Mutating a Minibinder Against HB

HB, from Eubacteriales, belongs to the HU family of bacterial DNA-binding proteins. The site considered here spans its helical body, an adjoining sheet with exposed hydrophobic side chains, and a long, arginine-rich arm.

The target sequence is: MNKTELIAAVAEDVGVGKKDTEQVLNAFFSTVQETLKQNDKVQIPGFGSFEVRERAARTGRNPHTGETIEIAAAKVPAFKPEKGLKDAIQ

The starting minibinder, of 93 residues, is: GEDAYIVINDENVLAYLDKDEDGDIALYLLEIPKEGEDNPAAMSMIVNDPEKAAKLLEKKLKESKDPMQAFFEAMFILLYEADPEAMKKLLKQ

The predicted pose of the binder on its target:
């Protein structure tokens, strides 16, 4: 499924035009990004949350070349689905 | 043994698969800092099918000039395919 197919499927199910659906999705992405830049959470009951989590330093390996890089420790935003959604994504 | 699995490493982005602190596999995207940039954007999400998620993100990154938009698009596609009702609830008013 691509973005165009996603917009079409959602627009049909909600009963709203594709243009309006796309605008809502784009606004959602922008709002989440701005909220996370301010180090705030986005909590969506029944769906999940976006929040900043700490990630330890890691060694990354390129599976094609075997070469490694060091990935510094950082605070990385994460989407965490609620249990029901987490169990569904397989 | 426990190395992160690099999906893309170029001048603009680093994307990789790794276990999070809870033991779940997550897909990470980090924008490479440009000169003078202090807090480059980053995002991650738990994935149940790491190969599918990585291939989708790689495709979206090739199609888009905005890595974070590419990540969000891939994320919503994966979530919609997993649970269409959750996505409908998110967008329905």
């Amino acid at each position: 499924m691509n973005k165009t197919e996603l917009i079409a499927a959602v627009a049909e199910d909600v009963g709203v035009g594709k243009k309006d659906t796309e605008q809502v999705l784009n606004a959602f992405f922008s709002t989440v990004q701005e909220t996370l830049k301010q180090n705030d959470k986005v909590q969506i009951p029944g769906f999940g949350s976006f929040e900043v989590r700490e990630r330890a330093a890691r060694t990354g390996r390129n599976p094609h070349t075997g070469e490694t890089i060091e990935i510094a420790a950082a605070k990385v935003p994460a989407f965490k689905p609620e249990k029901g959604l987490k169990d569904a994504i397989q | 043994g426990e190395d992160a699995y690099i999906v893309i490493n170029d001048e603009n982005v680093l994307a990789y698969l790794d276990k999070d602190e809870d033991g779940d596999i997550a897909l990470y995207l980090l924008e490479i800092p440009k000169e003078g940039e202090d807090n480059p954007a980053a995002m991650s999400m738990i994935v149940n099918d790491p190969e599918k998620a990585a291939k989708l993100l790689e495709k979206k990154l090739k199609e888009s000039k905005d890595p974070m938009q590419a990540f969000f698009e891939a994320m919503f596609i994966l979530l919609y395919e997993a649970d269409p009702e959750a996505m409908k609830k998110l967008l329905k008013q």

All structures and changes in binding here come from computation, not experiment. In the starting model, the binder's first strand pairs with target T59 and R61 in the arm, and its fourth strand with target P77 and F79. Its second and third helices lie against the target's body. Each mutant is made from, and compared with, the best binder so far, called the incumbent.

The E73G mutant is predicted to be a worse binder than the incumbent. E73, in the binder's second helix, forms a salt bridge with target K3, whereas the mutant cannot be placed reliably. Glycine removes the charge and tends to loosen helices, and either effect could be responsible. The starting design stays.

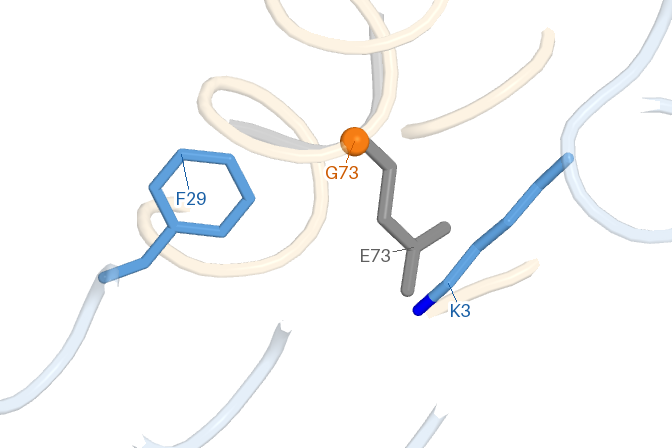
Binder mutation E73G beside target K3 and F29, with the old side chain gray, the new one orange and target residues blue. Here and below, any dashes link polar atoms that lie close in one sampled model; only those that persist from model to model count as bonds in the text.

Modelling Y5H with L91I suggests unchanged binding. In the binder's first strand, histidine gives up the tyrosine's contact with target P63 and only grazes R61. In the third helix, isoleucine keeps target V10 and also reaches V14 and L25. The loss and gain may cancel, or both may be minor. Neither mutation is kept.

For D3Q with L14I, the prediction is no real effect on binding. Binder loop residue 3 loses its salt bridge to target R61 but still meets T59, while residue 14, in the second strand, keeps target I69 and loses I71. A new salt bridge from binder D18 to target R55 may compensate. The incumbent stands.

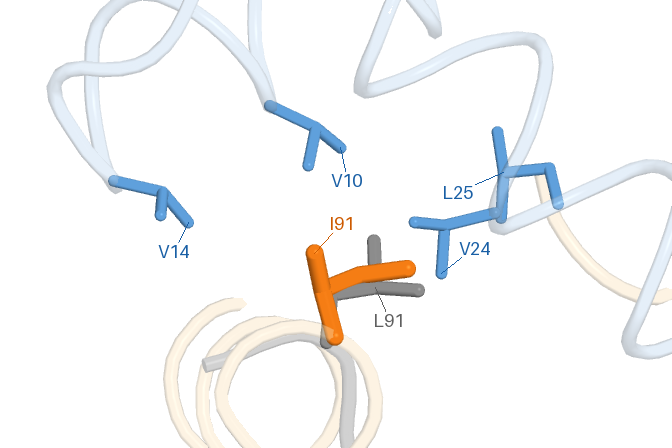
Binder mutation L91I, from the Y5H and L91I mutant, with target V10, V14, V24 and L25.



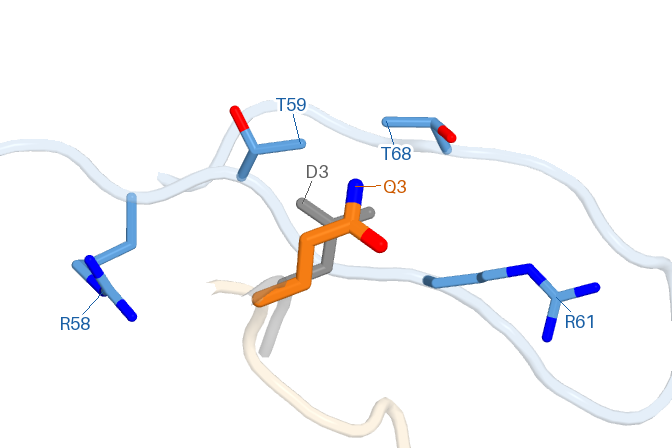
Binder mutation D3Q with target R58, T59, R61 and T68.

After I6A and E81I, the binder is expected to bind far more loosely. Binder I6 nestles among target G60, R61, N62 and I69 in the arm, and binder E81, in the second helix, hydrogen bonds to the backbone of target M1. The mutant has no dependable modelled placement. Alanine plausibly leaves a gap, and isoleucine cannot make the side-chain hydrogen bond, but their effects cannot be separated. Both are dropped.

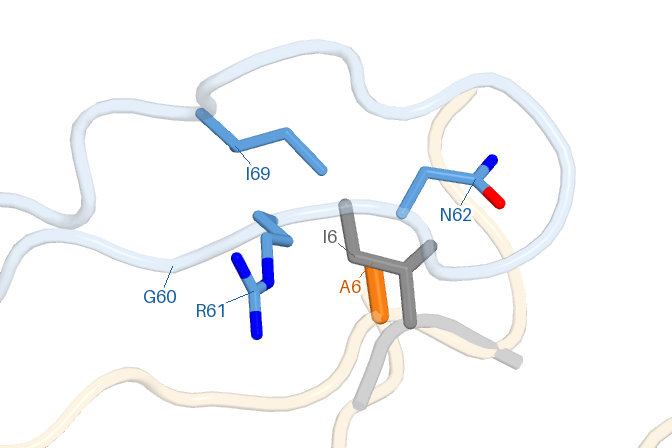
Binder mutation I6A with target G60, R61, N62 and I69.

The A4D and D83M mutant is computed to be a far worse binder than the incumbent. Binder A4 pairs its backbone with target T59 and R61, and binder D83, in a loop, touches target A88. Where the mutant would sit is uncertain. Aspartate is a poor strand former and may upset the pairing, though methionine could equally disturb the loop. Neither is retained.

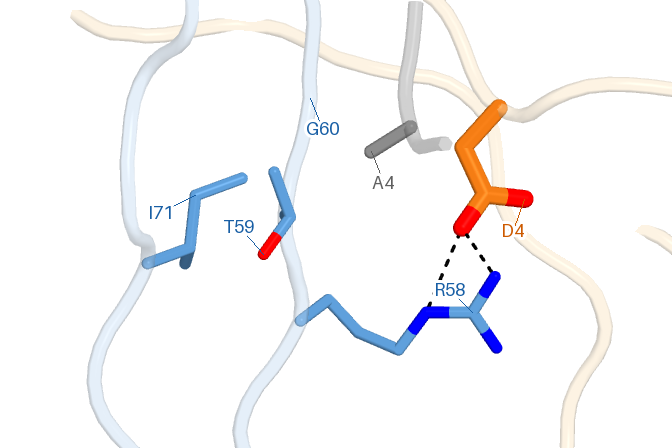
Binder mutation A4D with target R58, T59, G60 and I71.

Modelling L79I with L91F suggests better binding. Binder residue 79, in the second helix, meets target F47, F79 and L85 as before. At binder position 91, leucine reaches only target V10, while phenylalanine spreads across V10, V14, T21, V24 and L25. Nearby, binder A86, K88 and K89 gain contacts too. Fuller coverage of this largely hydrophobic patch is an attractive explanation, although L79I may contribute. This mutant becomes the incumbent.

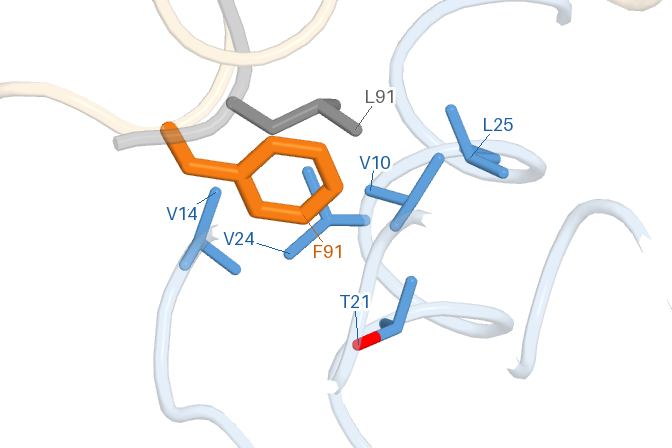
Binder mutation L91F with target V10, V14, T21, V24 and L25.

For I6L, the prediction is that binding stays about the same. Leucine touches the same residues of the target's arm and preserves the backbone hydrogen bonding with R61. Either of these equally sized hydrophobic side chains seems to fit. The incumbent keeps I6.

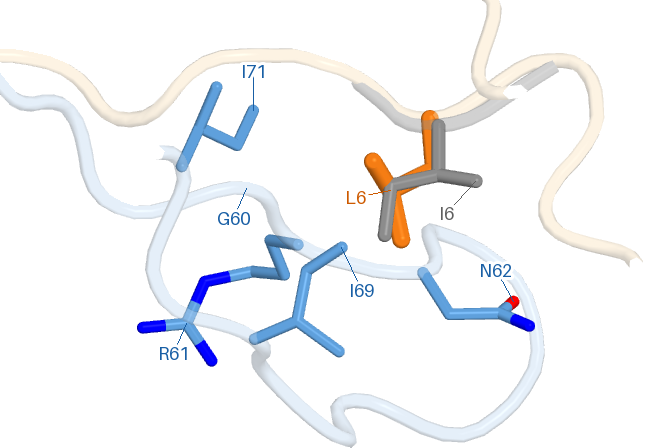
Binder mutation I6L with target G60, R61, N62, I69 and I71.

After Y16T, E21Q and Q69E, predicted binding is far weaker. In the binder's second strand, Y16 hydrogen bonds to target R55 and rests against R55 and I71, whereas threonine scarcely reaches I71. Binder Q21, in a loop, settles against target R53, and second-helix residue 69 trades target F29 for a salt bridge with K3. Binder E2, D3 and I6 also lose interactions with the arm. A weakened hold there may outweigh the gains, and all three mutations are discarded.

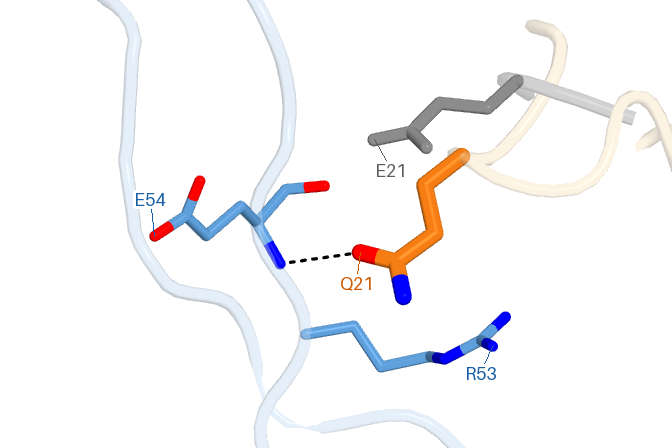
Binder mutation E21Q with target R53 and E54.

The E2Y and L90D mutant is predicted to bind far worse than the incumbent. The backbone of binder E2 hydrogen bonds to target R58, and binder L90, in the third helix, lies against target F28, I44 and F47. No trustworthy arrangement emerges for the mutant. Burying aspartate among those hydrophobic groups should be costly, but E2Y may also do harm. The incumbent remains.

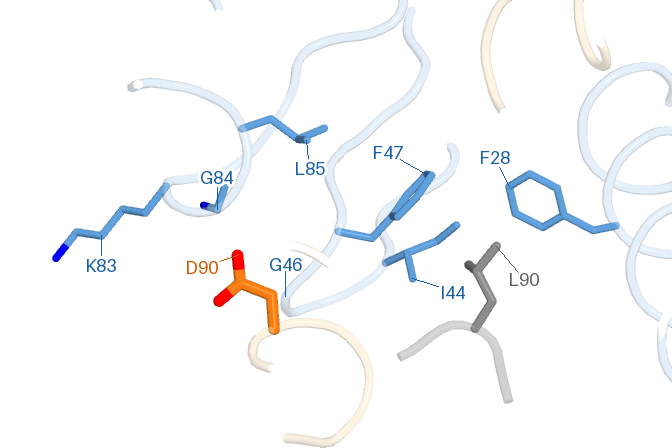
Binder mutation L90D, with the mutant laid onto the earlier design's pose, near target F28, I44, F47 and L85.

Modelling E21Q with L30T suggests unchanged binding. Binder Q21 again meets target R53, while threonine in the third strand loses the leucine's contact with target V76. Binder M43 gains target A78 and F79, perhaps in compensation. Neither mutation is kept, but the tolerance of E21Q here hints that Y16T or Q69E caused the earlier decline.

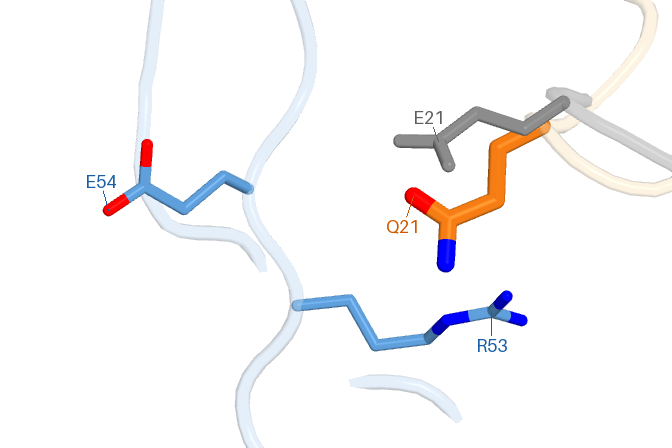
Binder mutation E21Q beside target R53 and E54.

For I6L with E73D, the prediction is enhanced binding. Binder L6 retains the arm contacts, and D73 retains the salt bridge with target K3. Since I6L alone is neutral, the shorter acid appears to help, at least alongside L6, though the contacts do not reveal why. Both mutations enter the incumbent.

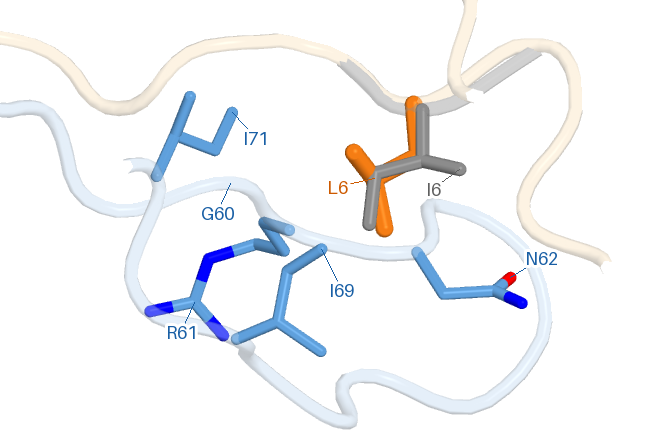
Binder mutation I6L amid target G60, R61, N62, I69 and I71.

After E2Y, E21D and A86G, the binder is expected to hold much more loosely. Binder residue 2 loses its hydrogen bond to target R58, and residue 21 loses the salt bridge it makes with target R53 in this incumbent. In the third helix, glycine gives up target L85 and only brushes F47. E2Y has now appeared in two large declines, but never alone, so its share is unknown. All three are set aside.

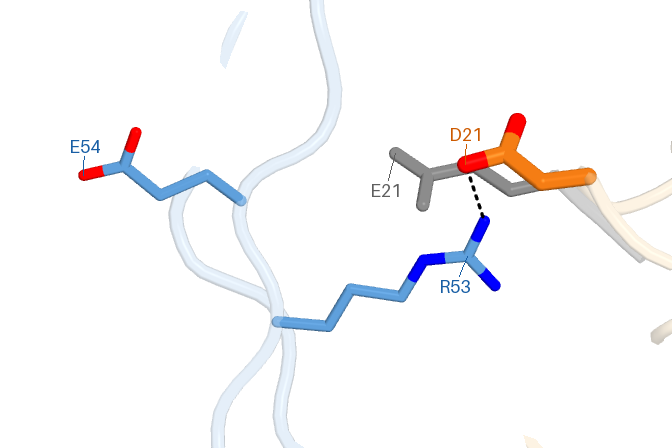
Binder mutation E21D with target R53 and E54.

The N48T and Y80F mutant is computed to be a worse binder than the incumbent. Binder loop residue 48 keeps its hydrogen bond to the backbone of target I89 but loses the one to K86. In the second helix, phenylalanine covers the same surface as tyrosine but lacks the hydroxyl that bonds to target D13. Either polar loss could matter, and neither mutation is adopted.

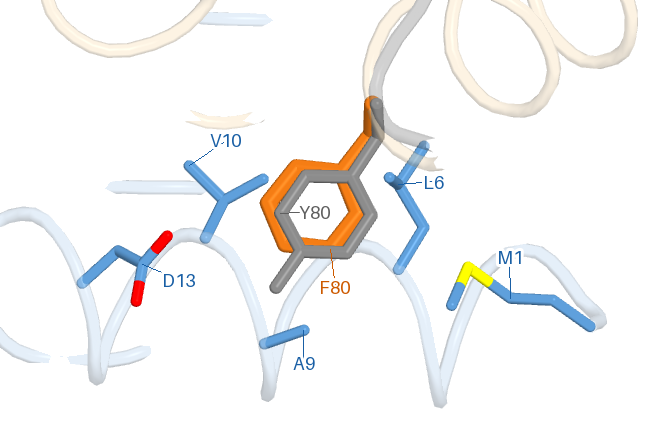
Binder mutation Y80F with target M1, L6, A9, V10 and D13.

Modelling L6I, I79L and F91L together suggests poorer binding. Each restores a starting residue. Binder position 6 keeps its contacts and position 79 adds target I89, but position 91 withdraws from target V14, T21 and V24, leaving only V10. This supports the value of the aromatic ring without isolating it. The incumbent is unchanged.

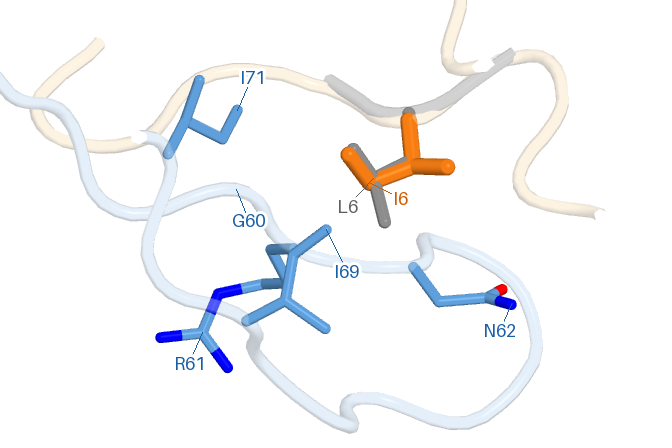
Binder mutation L6I with target G60, R61, N62, I69 and I71.

For G1S, N9E and L30Q, the prediction is stronger binding. Binder residue 1 makes no lasting target contact in either form. In the first strand, E9 lies more fully against target I69, and in the third, Q30 hydrogen bonds to target R55, which leucine hardly reaches. A polar partner may suit that arginine, but the credit cannot be divided. All three are carried forward.

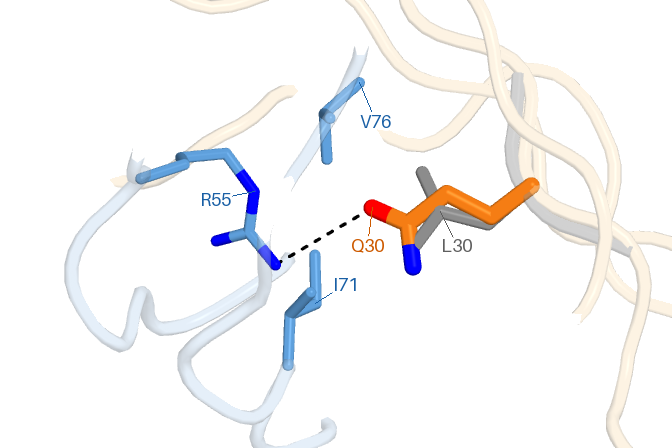
Binder mutation L30Q with target R55, I71 and V76.

After I25K, the binder is expected to bind more tightly. Neither side chain at this third-strand position engages the target steadily. Binder Y80 regains close contact with target D13, so the effect may be indirect, but the contacts offer no clear explanation. The mutation is kept.

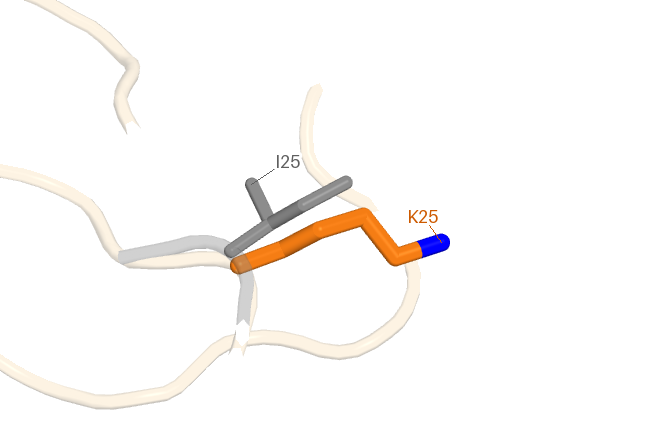
Binder mutation I25K, with no target residue near enough to be drawn.

The best design overall carries G1S, I6L, N9E, I25K, L30Q, E73D, L79I and L91F. It is predicted to bind far better than the starting design, and its interface is modelled with confidence.

Its sequence is: SEDAYLVIEDENVLAYLDKDEDGDKALYLQEIPKEGEDNPAAMSMIVNDPEKAAKLLEKKLKESKDPMQAFFDAMFILIYEADPEAMKKLFKQ

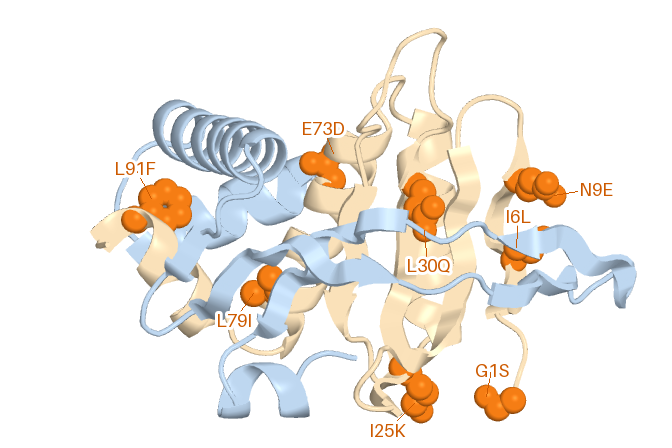
The final complex, with the target pale blue, the binder pale orange and side chains that differ from the start as orange spheres.

The predictions favor a binder that holds both the arm and the body of HB. Along the arm, they favor backbone pairing through binder positions 4 and 6, leucine or isoleucine at 6, and probably tyrosine at 16. Acidic binder residues at 3, 18, 21 and 73 complement target R61, R55 and R58, R53, and K3, respectively, with aspartate apparently preferred at 73, although the charges at 3 and 21 seem dispensable. Against the body, the models favor hydrophobic side chains at binder positions 72, 76, 79 and 90, a tyrosine at 80 that can bond to target D13, and a large aromatic residue at 91.

The changes to avoid, mostly inferred from combined mutations, are shrinking the side chains that grip the arm, putting glycine in the interface helices, placing aspartate in the pairing strand or the hydrophobic patch, introducing tyrosine at binder position 2, and stripping hydrogen bonds from binder positions 48 and 80.